The binder covered a largely nonpolar surface on 2-amino-4-hydroxy-6-hydroxymethyldihydropteridine pyrophosphokinase from Cytophagia, where several strands meet a helix and the loop that follows it. All structures and binding outcomes described here were predicted from a modelled interface, and none was measured.

Target sequence: MTQHLFLSLGGNLGNTREIFEGAYPHIEKKIGKIAVYSSIYQTEAWGPIPQADFLNQVLLVSTSLKPEACLTELLEIERQFGRERKERWGPRTLDLDILYYGDVIIAASDLSIPHPRIAERKFILTPLAEIAPLFEDPTSRKSMTALLAACADESQVNRSV

Starting design, a 94-residue minibinder: MKEHFKHLYDFLLEENGHYASLAKGMKTEEGRRLYEQLKKIKEKMDSLKSLVEKEEDDDIVLAYLQLLTQVYFELSKVARKVQNLYEKLKRENQ

Computed backbone of the complex, before any changes:
């Protein structure tokens, strides 16, 4: 049985496009087939520490793994790509986050699905609305397009060539 | 955009073929109904493919990709029903 996993990729340390491309075969081997790739989006890095602009992408992955196993494999992939989170606002090589896992709702100490800050982050909603505009958040029942339109985040989010 | 469309189309073509074969092979009335649903899904995929092949406007291609993503969700629902029926019949034949 497969489920649709929406996966967020993020980073701003090193050659982030090549890092994303390098992560794709690991995701496919360990988690499931990537059905849809969003465009890669660029946003300004925020916070008190100067750093490069952030790149983000959302993938739709067809997986037979349970949500907890997806998290375990994502953490392993992050470790392989040298995740460096020395400061809350510092540069990051590769962040992998679970956004949605079908219509599942989990609120555990180490796993929240849907991701708790989707509706607040334009850099997540923009790629989600690109690839799945009509997909509905299982909690609010709002489409990705509706969540993006209601999002108060004023960040500049631009499609990266 | 056309490369992303082709990628998703090829993924769905493989999935649809697998579950259509499984549904037809079970030789039950419910399996036959699911097979017909998979045939209709294949027709939607092919109609979208024909439209994308003729289209030069990237924004319109993106709209067709979004429609094909809806077909992904539709196929996923039917595939789950096929798998559930297969497992049920497998248990009953033991």
């Amino acid at each position: 049985m497969t489920q649709h996993l929406f996966l967020s990729l993020g980073g701003n340390l090193g050659n982030t496009r090549e890092i994303f491309e390098g992560a794709y075969p690991h995701i496919e081997k360990k988690i499931g087939k990537i059905a849809v790739y969003s465009s890669i989006y660029q946003t300004e890095a925020w916070g008190p520490i100067p750093q490069a602009d952030f790149l983000n992408q959302v993938l739709l992955v067809s997986t037979s793994l349970k949500p907890e196993a997806c998290l375990t494999e994502l953490l392993e992939i992050e470790r392989q790509f040298g995740r460096e989170r020395k400061e809350r606002w510092g540069p990051r090589t590769l962040d992998l986050d679970i956004l949605y896992y079908g219509d599942v709702i989990i609120a555990a100490s180490d796993l929240s699905i849907p991701h708790p800050r989707i509706a607040e982050r334009k850099f997540i909603l923009t790629p989600l609305a690109e690839i799945a505009p009509l997909f509905e958040d299982p909690t609010s029942r709002k489409s990705m397009t509706a969540l993006l339109a209601a999002c108060a985040d004023e960040s500049q989010v631009n499609r990266s060539v | 955009m056309k490369e992303h469309f082709k990628h998703l189309y090829d993924f769905l073509l493989e999935e649809n073929g697998h579950y259509a074969s499984l549904a037809k092979g079970m030789k039950t009335e419910e399996g036959r109904r699911l097979y017909e649903q998979l045939k209709k899904i294949k027709e939607k995929m092919d109609s979208l493919k024909s439209l994308v092949e003729k289209e030069e406007d990237d924004d319109i291609v993106l709209a067709y990709l979004q429609l094909l993503t809806q077909v992904y969700f539709e196929l996923s629902k039917v595939a789950r029903k096929v798998q559930n029926l297969y497992e049920k019949l497998k248990r009953e034949n033991q």

The binder's first helix lay along target K33 to Y37. Its third helix reached target E130, the loop from P133 to F135, and the strand residues H4, F6 and L60. Each variant was made from, and compared with, the best design so far, called the reference.

## Variant 1

The swaps were T to V at position 69 and Y to D at position 72. Binder T69 had grazed target V36, L60 and I131, while Y72 rested against target H4, A35 and L60. Taken together, the swaps appeared to disfavor predicted binding. V69 remained a light contact, and D72 hydrogen-bonded to target H4 but lost A35 and L60. A short, charged side chain probably covered these nonpolar residues poorly.

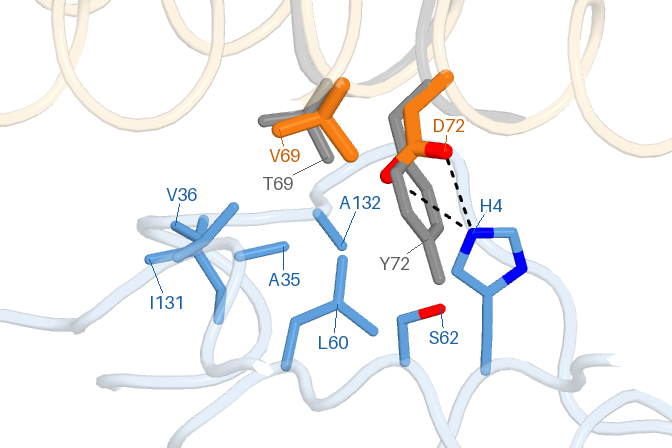
Y to D at position 72 and T to V at position 69 (old side chains gray, new orange), with target H4, A35, L60 and I131 (blue). In every panel, a dashed line is a polar contact in that particular model; only those that persist from model to model count as bonds in the text.

## Variant 2

This variant combined L to M at position 8 with F to I at position 73. Binder L8 had contacted target A35 and V36, and F73 target H4, F6 and F135. Carrying both swaps, the binder was predicted to be greatly impaired relative to the reference. M8 lost target A35 and I73 lost target F6, suggesting that isoleucine could not span the aromatic cluster.

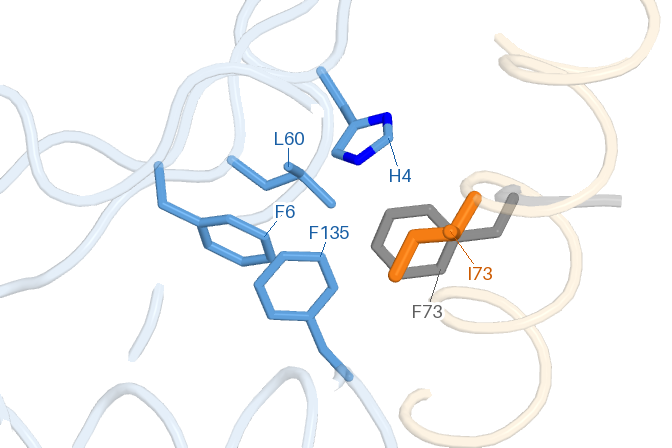
F to I at position 73, with target H4, F6 and F135.

## Variant 3

F to Y at position 73 altered the ring facing target H4, F6 and F135, and Q to A at position 83 shortened a neighbor of target M1. In the prediction, the pair seemed to hurt binding severely. The binder could not be placed reliably, so no contacts explained the result.

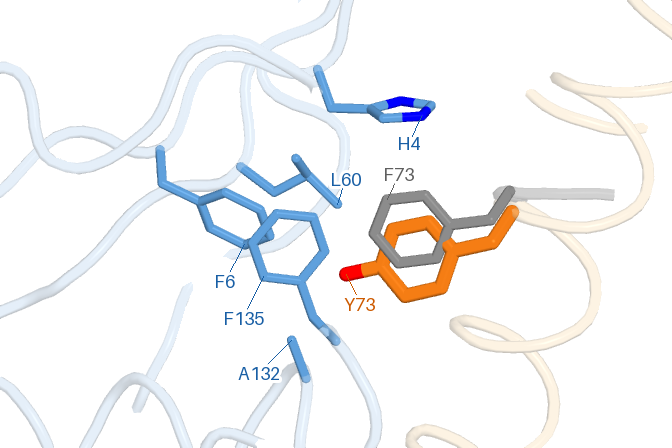
F to Y at position 73, beside target H4, F6 and F135.

## Variant 4

The swaps were E to S at position 36, in the second helix, and L to F at position 65, in the third. Neither original residue had touched the target consistently. The model indicated improved binding, and both swaps entered the reference. S36 stayed out of contact, whereas F65 settled against target V36 and I131, as did binder T69. Binder Q66 gained a hydrogen bond to the backbone of target A129. The larger ring plausibly filled a nonpolar gap, although neither swap was tested alone.

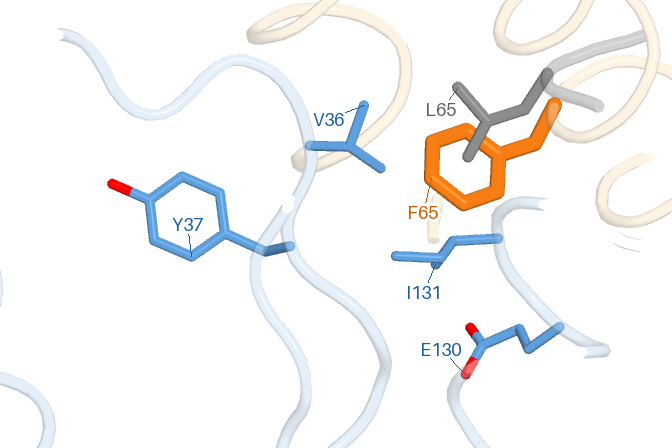
L to F at position 65, with target V36 and I131.

## Variant 5

L to M at position 8 accompanied L to Y at position 62. Binder L8 had lain against target A35 and V36, while L62 brushed target E130 and R159. Our model estimated that the swaps sharply diminished binding. Y62 engaged both neighbors more closely, but M8 lost target A35, Q66 lost target P133 and F73 lost target F135. Closer contact at one edge may have cost packing elsewhere.

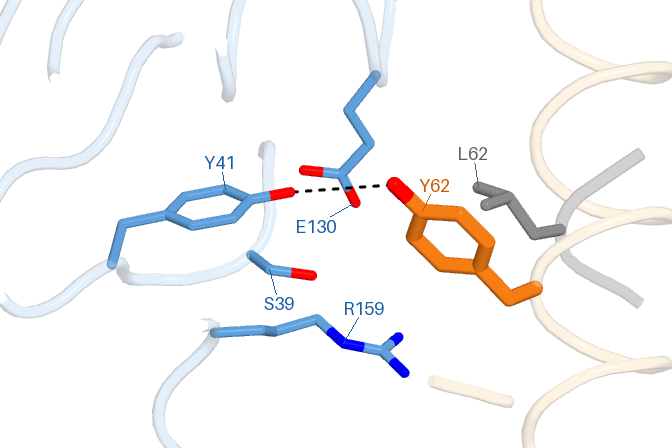
L to Y at position 62, with target E130 and R159.

## Variant 6

F to M at position 65 replaced the ring against target V36 and I131, and R to L at position 80 changed a residue resting on target M1. The variant was expected to bind less avidly than the reference. M65 only grazed target V36, L80 had no stable partner, and T69 no longer packed against target I131. Flexible methionine probably filled the space less well than a ring.

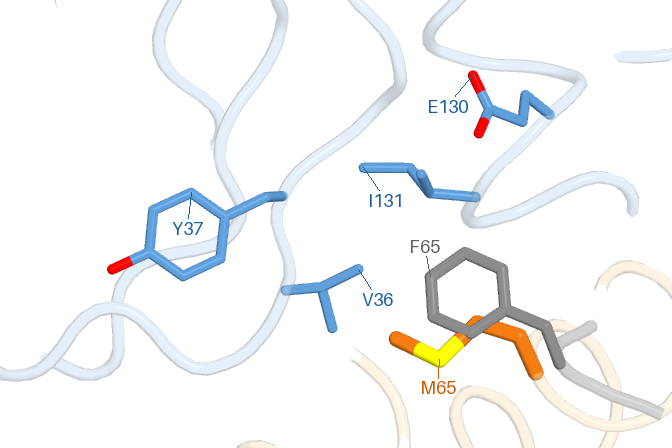
F to M at position 65, beside target V36 and I131.

## Variant 7

The swaps were Q to K at position 66 and F to L at position 73. Binder Q66 had hydrogen-bonded to the target backbone at A129 and E130 and touched P133, while F73 met target H4, A132 and F135. Together, the swaps appeared to disfavor modelled binding strongly. The binder shifted, and K66 lost the hydrogen bonds, while L73 kept only target H4 and F135. Lysine probably could not reproduce the amide's bonding geometry, though either swap could have been responsible.

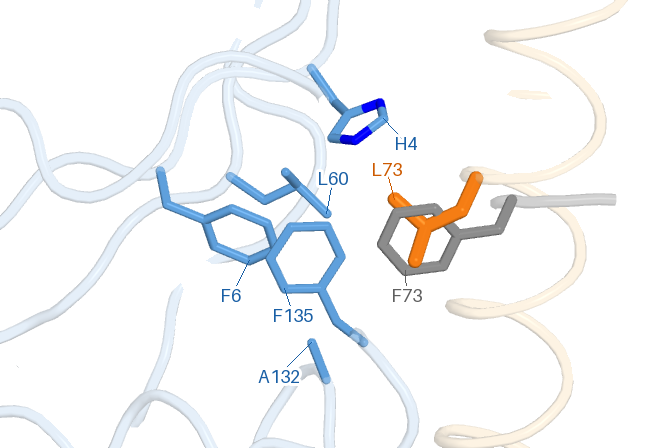
F to L at position 73, with target H4, A132 and F135.

## Variant 8

L to M at position 8 was paired with T to L at position 69. Binder L8 had touched target A35 and V36, while T69 met target V36 and I131 and hydrogen-bonded to the latter's backbone. With these swaps, predicted binding fell far below that of the reference. No dependable arrangement emerged. Leucine lacks threonine's hydroxyl and may have been too bulky here.

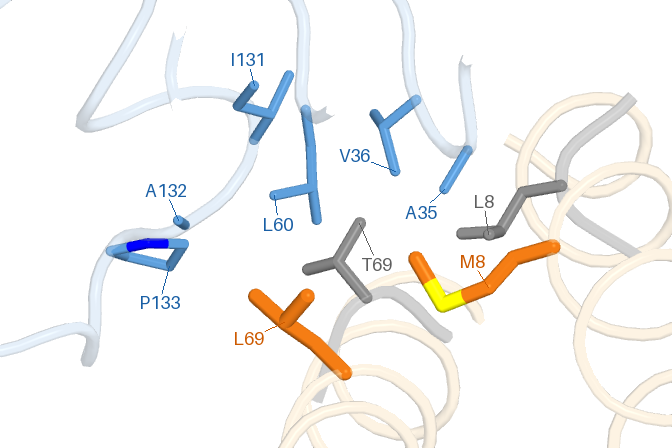
T to L at position 69 and L to M at position 8, with target A35, V36 and I131.

## Variant 9

The first helix received H to L at position 4 and F to I at position 11. Binder H4 had rested on target Y37 and hydrogen-bonded to its backbone, while F11 covered target K33, A35 and S62. The swaps seemed to hurt computed binding badly. L4, whose side chain cannot form hydrogen bonds, only skimmed target Y37, and I11 lost target S62. Both losses may have contributed.

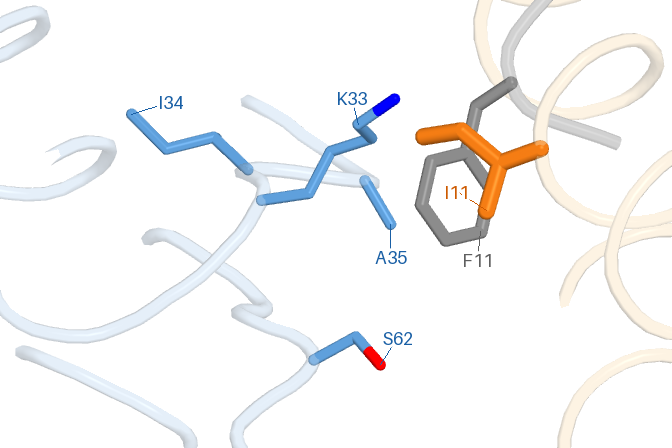
F to I at position 11, with target K33, A35 and S62.

## Variant 10

The swaps were F to Y at position 65 and F to V at position 73. Binder F65 had contacted target V36 and I131, and F73 target H4, A132 and F135. The model returned greatly impaired binding. Y65 lost target I131, V73 lost target A132, and the first helix shed contacts with target K33 and Y37. An added hydroxyl may have suited the nonpolar site poorly, and valine was probably too small.

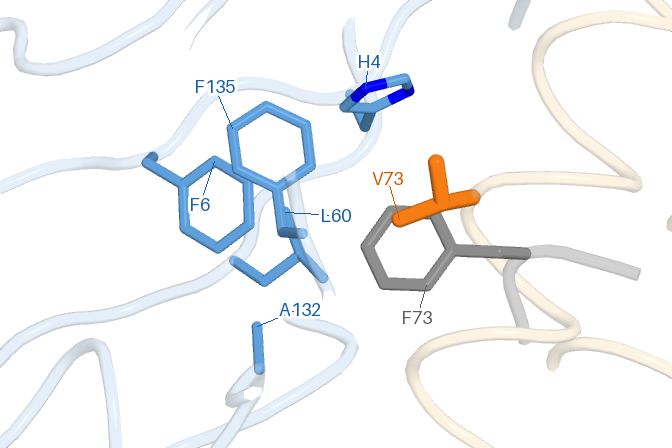
F to V at position 73, beside target H4, A132 and F135.

## Variant 11

E to Q at position 14 neutralized the salt-bridge partner of target K33, and F to Q at position 73 replaced the ring against target H4, A132 and F135. Our model estimated that binding was greatly diminished. It settled on no trustworthy placement, so the roles of the lost charge and the lost ring remained unresolved.

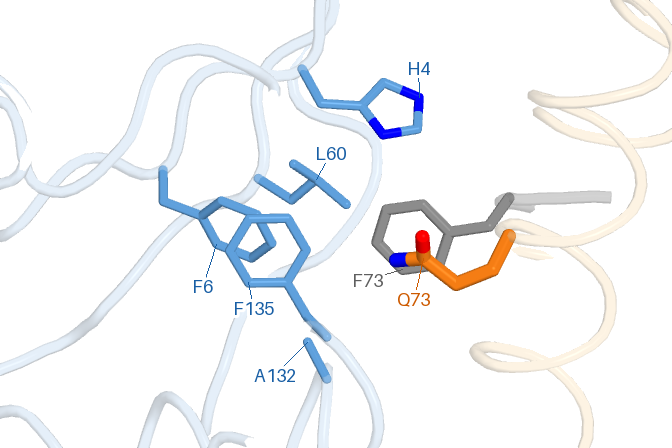
F to Q at position 73, with target H4, F6 and F135.

## Variant 12

F to I at position 65 came with R to Y at position 80. Binder F65 had covered target V36 and I131, and R80 target M1. This variant was predicted to bind far less avidly than the reference. Y80 retained target M1, but I65 made no lasting contact, and Q66 lost its hydrogen bond to target A129. Isoleucine, like the original leucine, probably lacked the necessary reach.

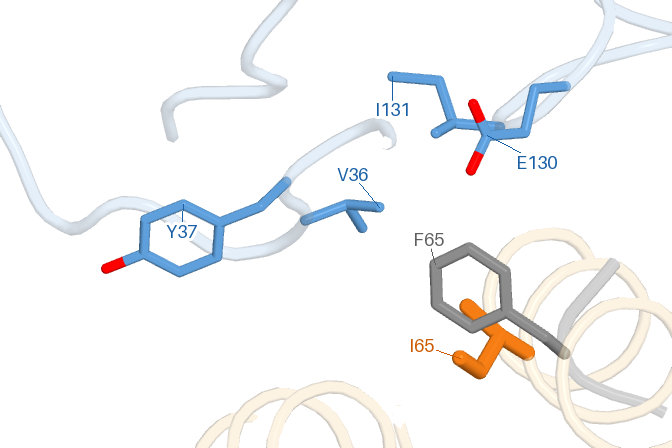
F to I at position 65, with target V36 and I131.

## Variant 13

The swaps were L to E at position 62 and Y to R at position 72. Binder L62 had lightly touched target E130 and R159, while Y72 lay across target H4, A35 and L60 and hydrogen-bonded to that histidine. As a pair, they appeared to disfavor predicted binding heavily. No reliable complex was obtained, perhaps because charged arginine suited the mostly nonpolar patch poorly.

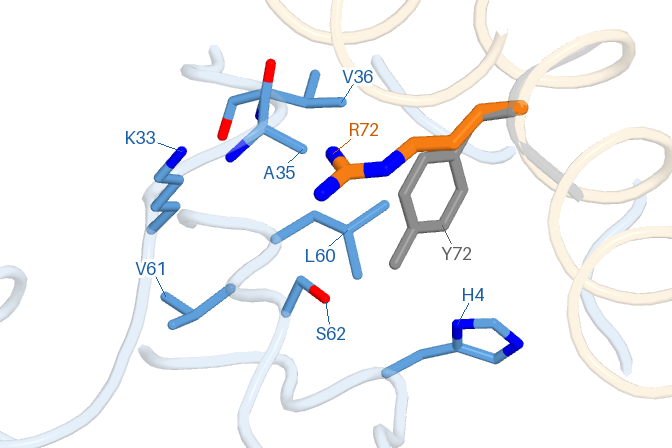
Y to R at position 72, overlaid on the reference pose, with target H4, A35 and L60.

## Variant 14

F to V at position 11 accompanied L to I at position 62. Binder F11 had covered target K33, A35 and S62, while L62 grazed target E130 and R159. Carrying these swaps, the binder was impaired in modelled binding. V11 lost target S62, I62 had no consistent contact, and the salt bridge from binder E14 to target K33 disappeared. Isoleucine at position 11 had come with the same loss of S62 and the bridge, suggesting that the ring supported both.

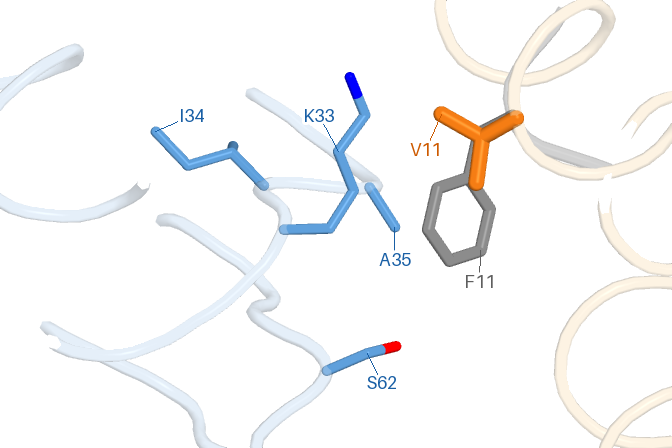
F to V at position 11, beside target K33, A35 and S62.

## Variant 15

L to A at position 8 shortened the side chain against target A35 and V36, and R to E at position 80 reversed the charge beside target M1. The pair seemed to help predicted binding and was carried into the reference. A8 only brushed its neighbors, E80 kept target M1, F73 exchanged target A132 for F6, and T69 no longer packed against target V36. These contacts did not clearly explain the gain.

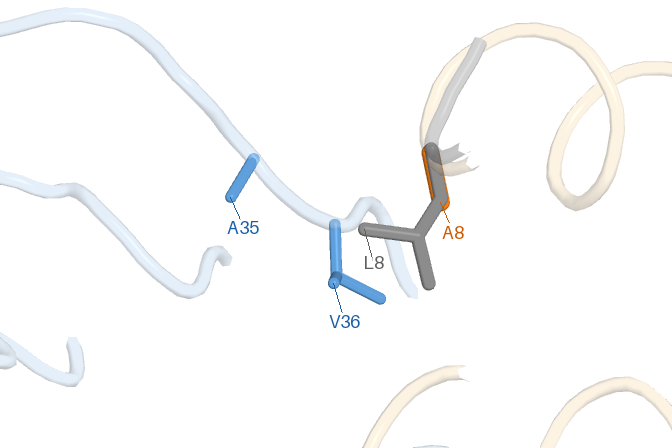
L to A at position 8, with target A35 and V36.

## Variant 16

Y to R at position 72 was combined with N to Q at position 84. Binder Y72 had hydrogen-bonded to target H4 and covered it along with A35 and L60, while N84 skimmed target M1. The model indicated severely impaired binding. The binder again could not be positioned with confidence, which pointed to the arginine shared with variant 13 without isolating it.

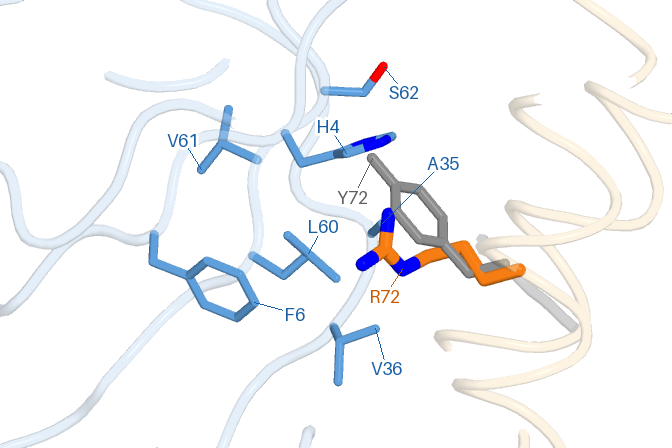
Y to R at position 72, overlaid on the reference pose, beside target H4, F6, A35 and L60.

## The preferred interface

Variant 15 was the best design, with predicted binding far better than that of the start. It carried L to A at position 8, E to S at position 36, L to F at position 65 and R to E at position 80.

Final sequence: MKEHFKHAYDFLLEENGHYASLAKGMKTEEGRRLYSQLKKIKEKMDSLKSLVEKEEDDDIVLAYFQLLTQVYFELSKVAEKVQNLYEKLKRENQ

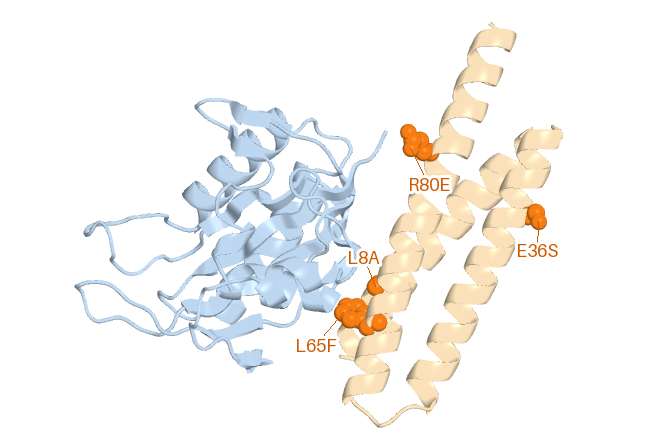
The final complex, with the target pale blue, the binder pale orange and side chains differing from the start as orange spheres.

Because swaps came in pairs, preferences at single positions remained inferences. On the binder's third helix, the predictions favored aromatic rings: F65 against target V36 and I131, Y72 across target H4, A35 and L60, and F73 among target H4, F6 and F135. Between them, the neutral polar residues Q66 and T69 hydrogen-bonded to the target backbone from A129 to I131.

On the first helix, they favored H4 and H7 bonding to the target backbone at Y37 and I34, a ring at position 11, and acidic E14 opposite target K33. Alanine sufficed at binder position 8, alongside glutamate at 80. The predictions argued against replacing the interface rings with aliphatic or charged side chains, adding a hydroxyl at 65 or 73, giving up the hydrogen bonds to the target backbone, and placing methionine at 8.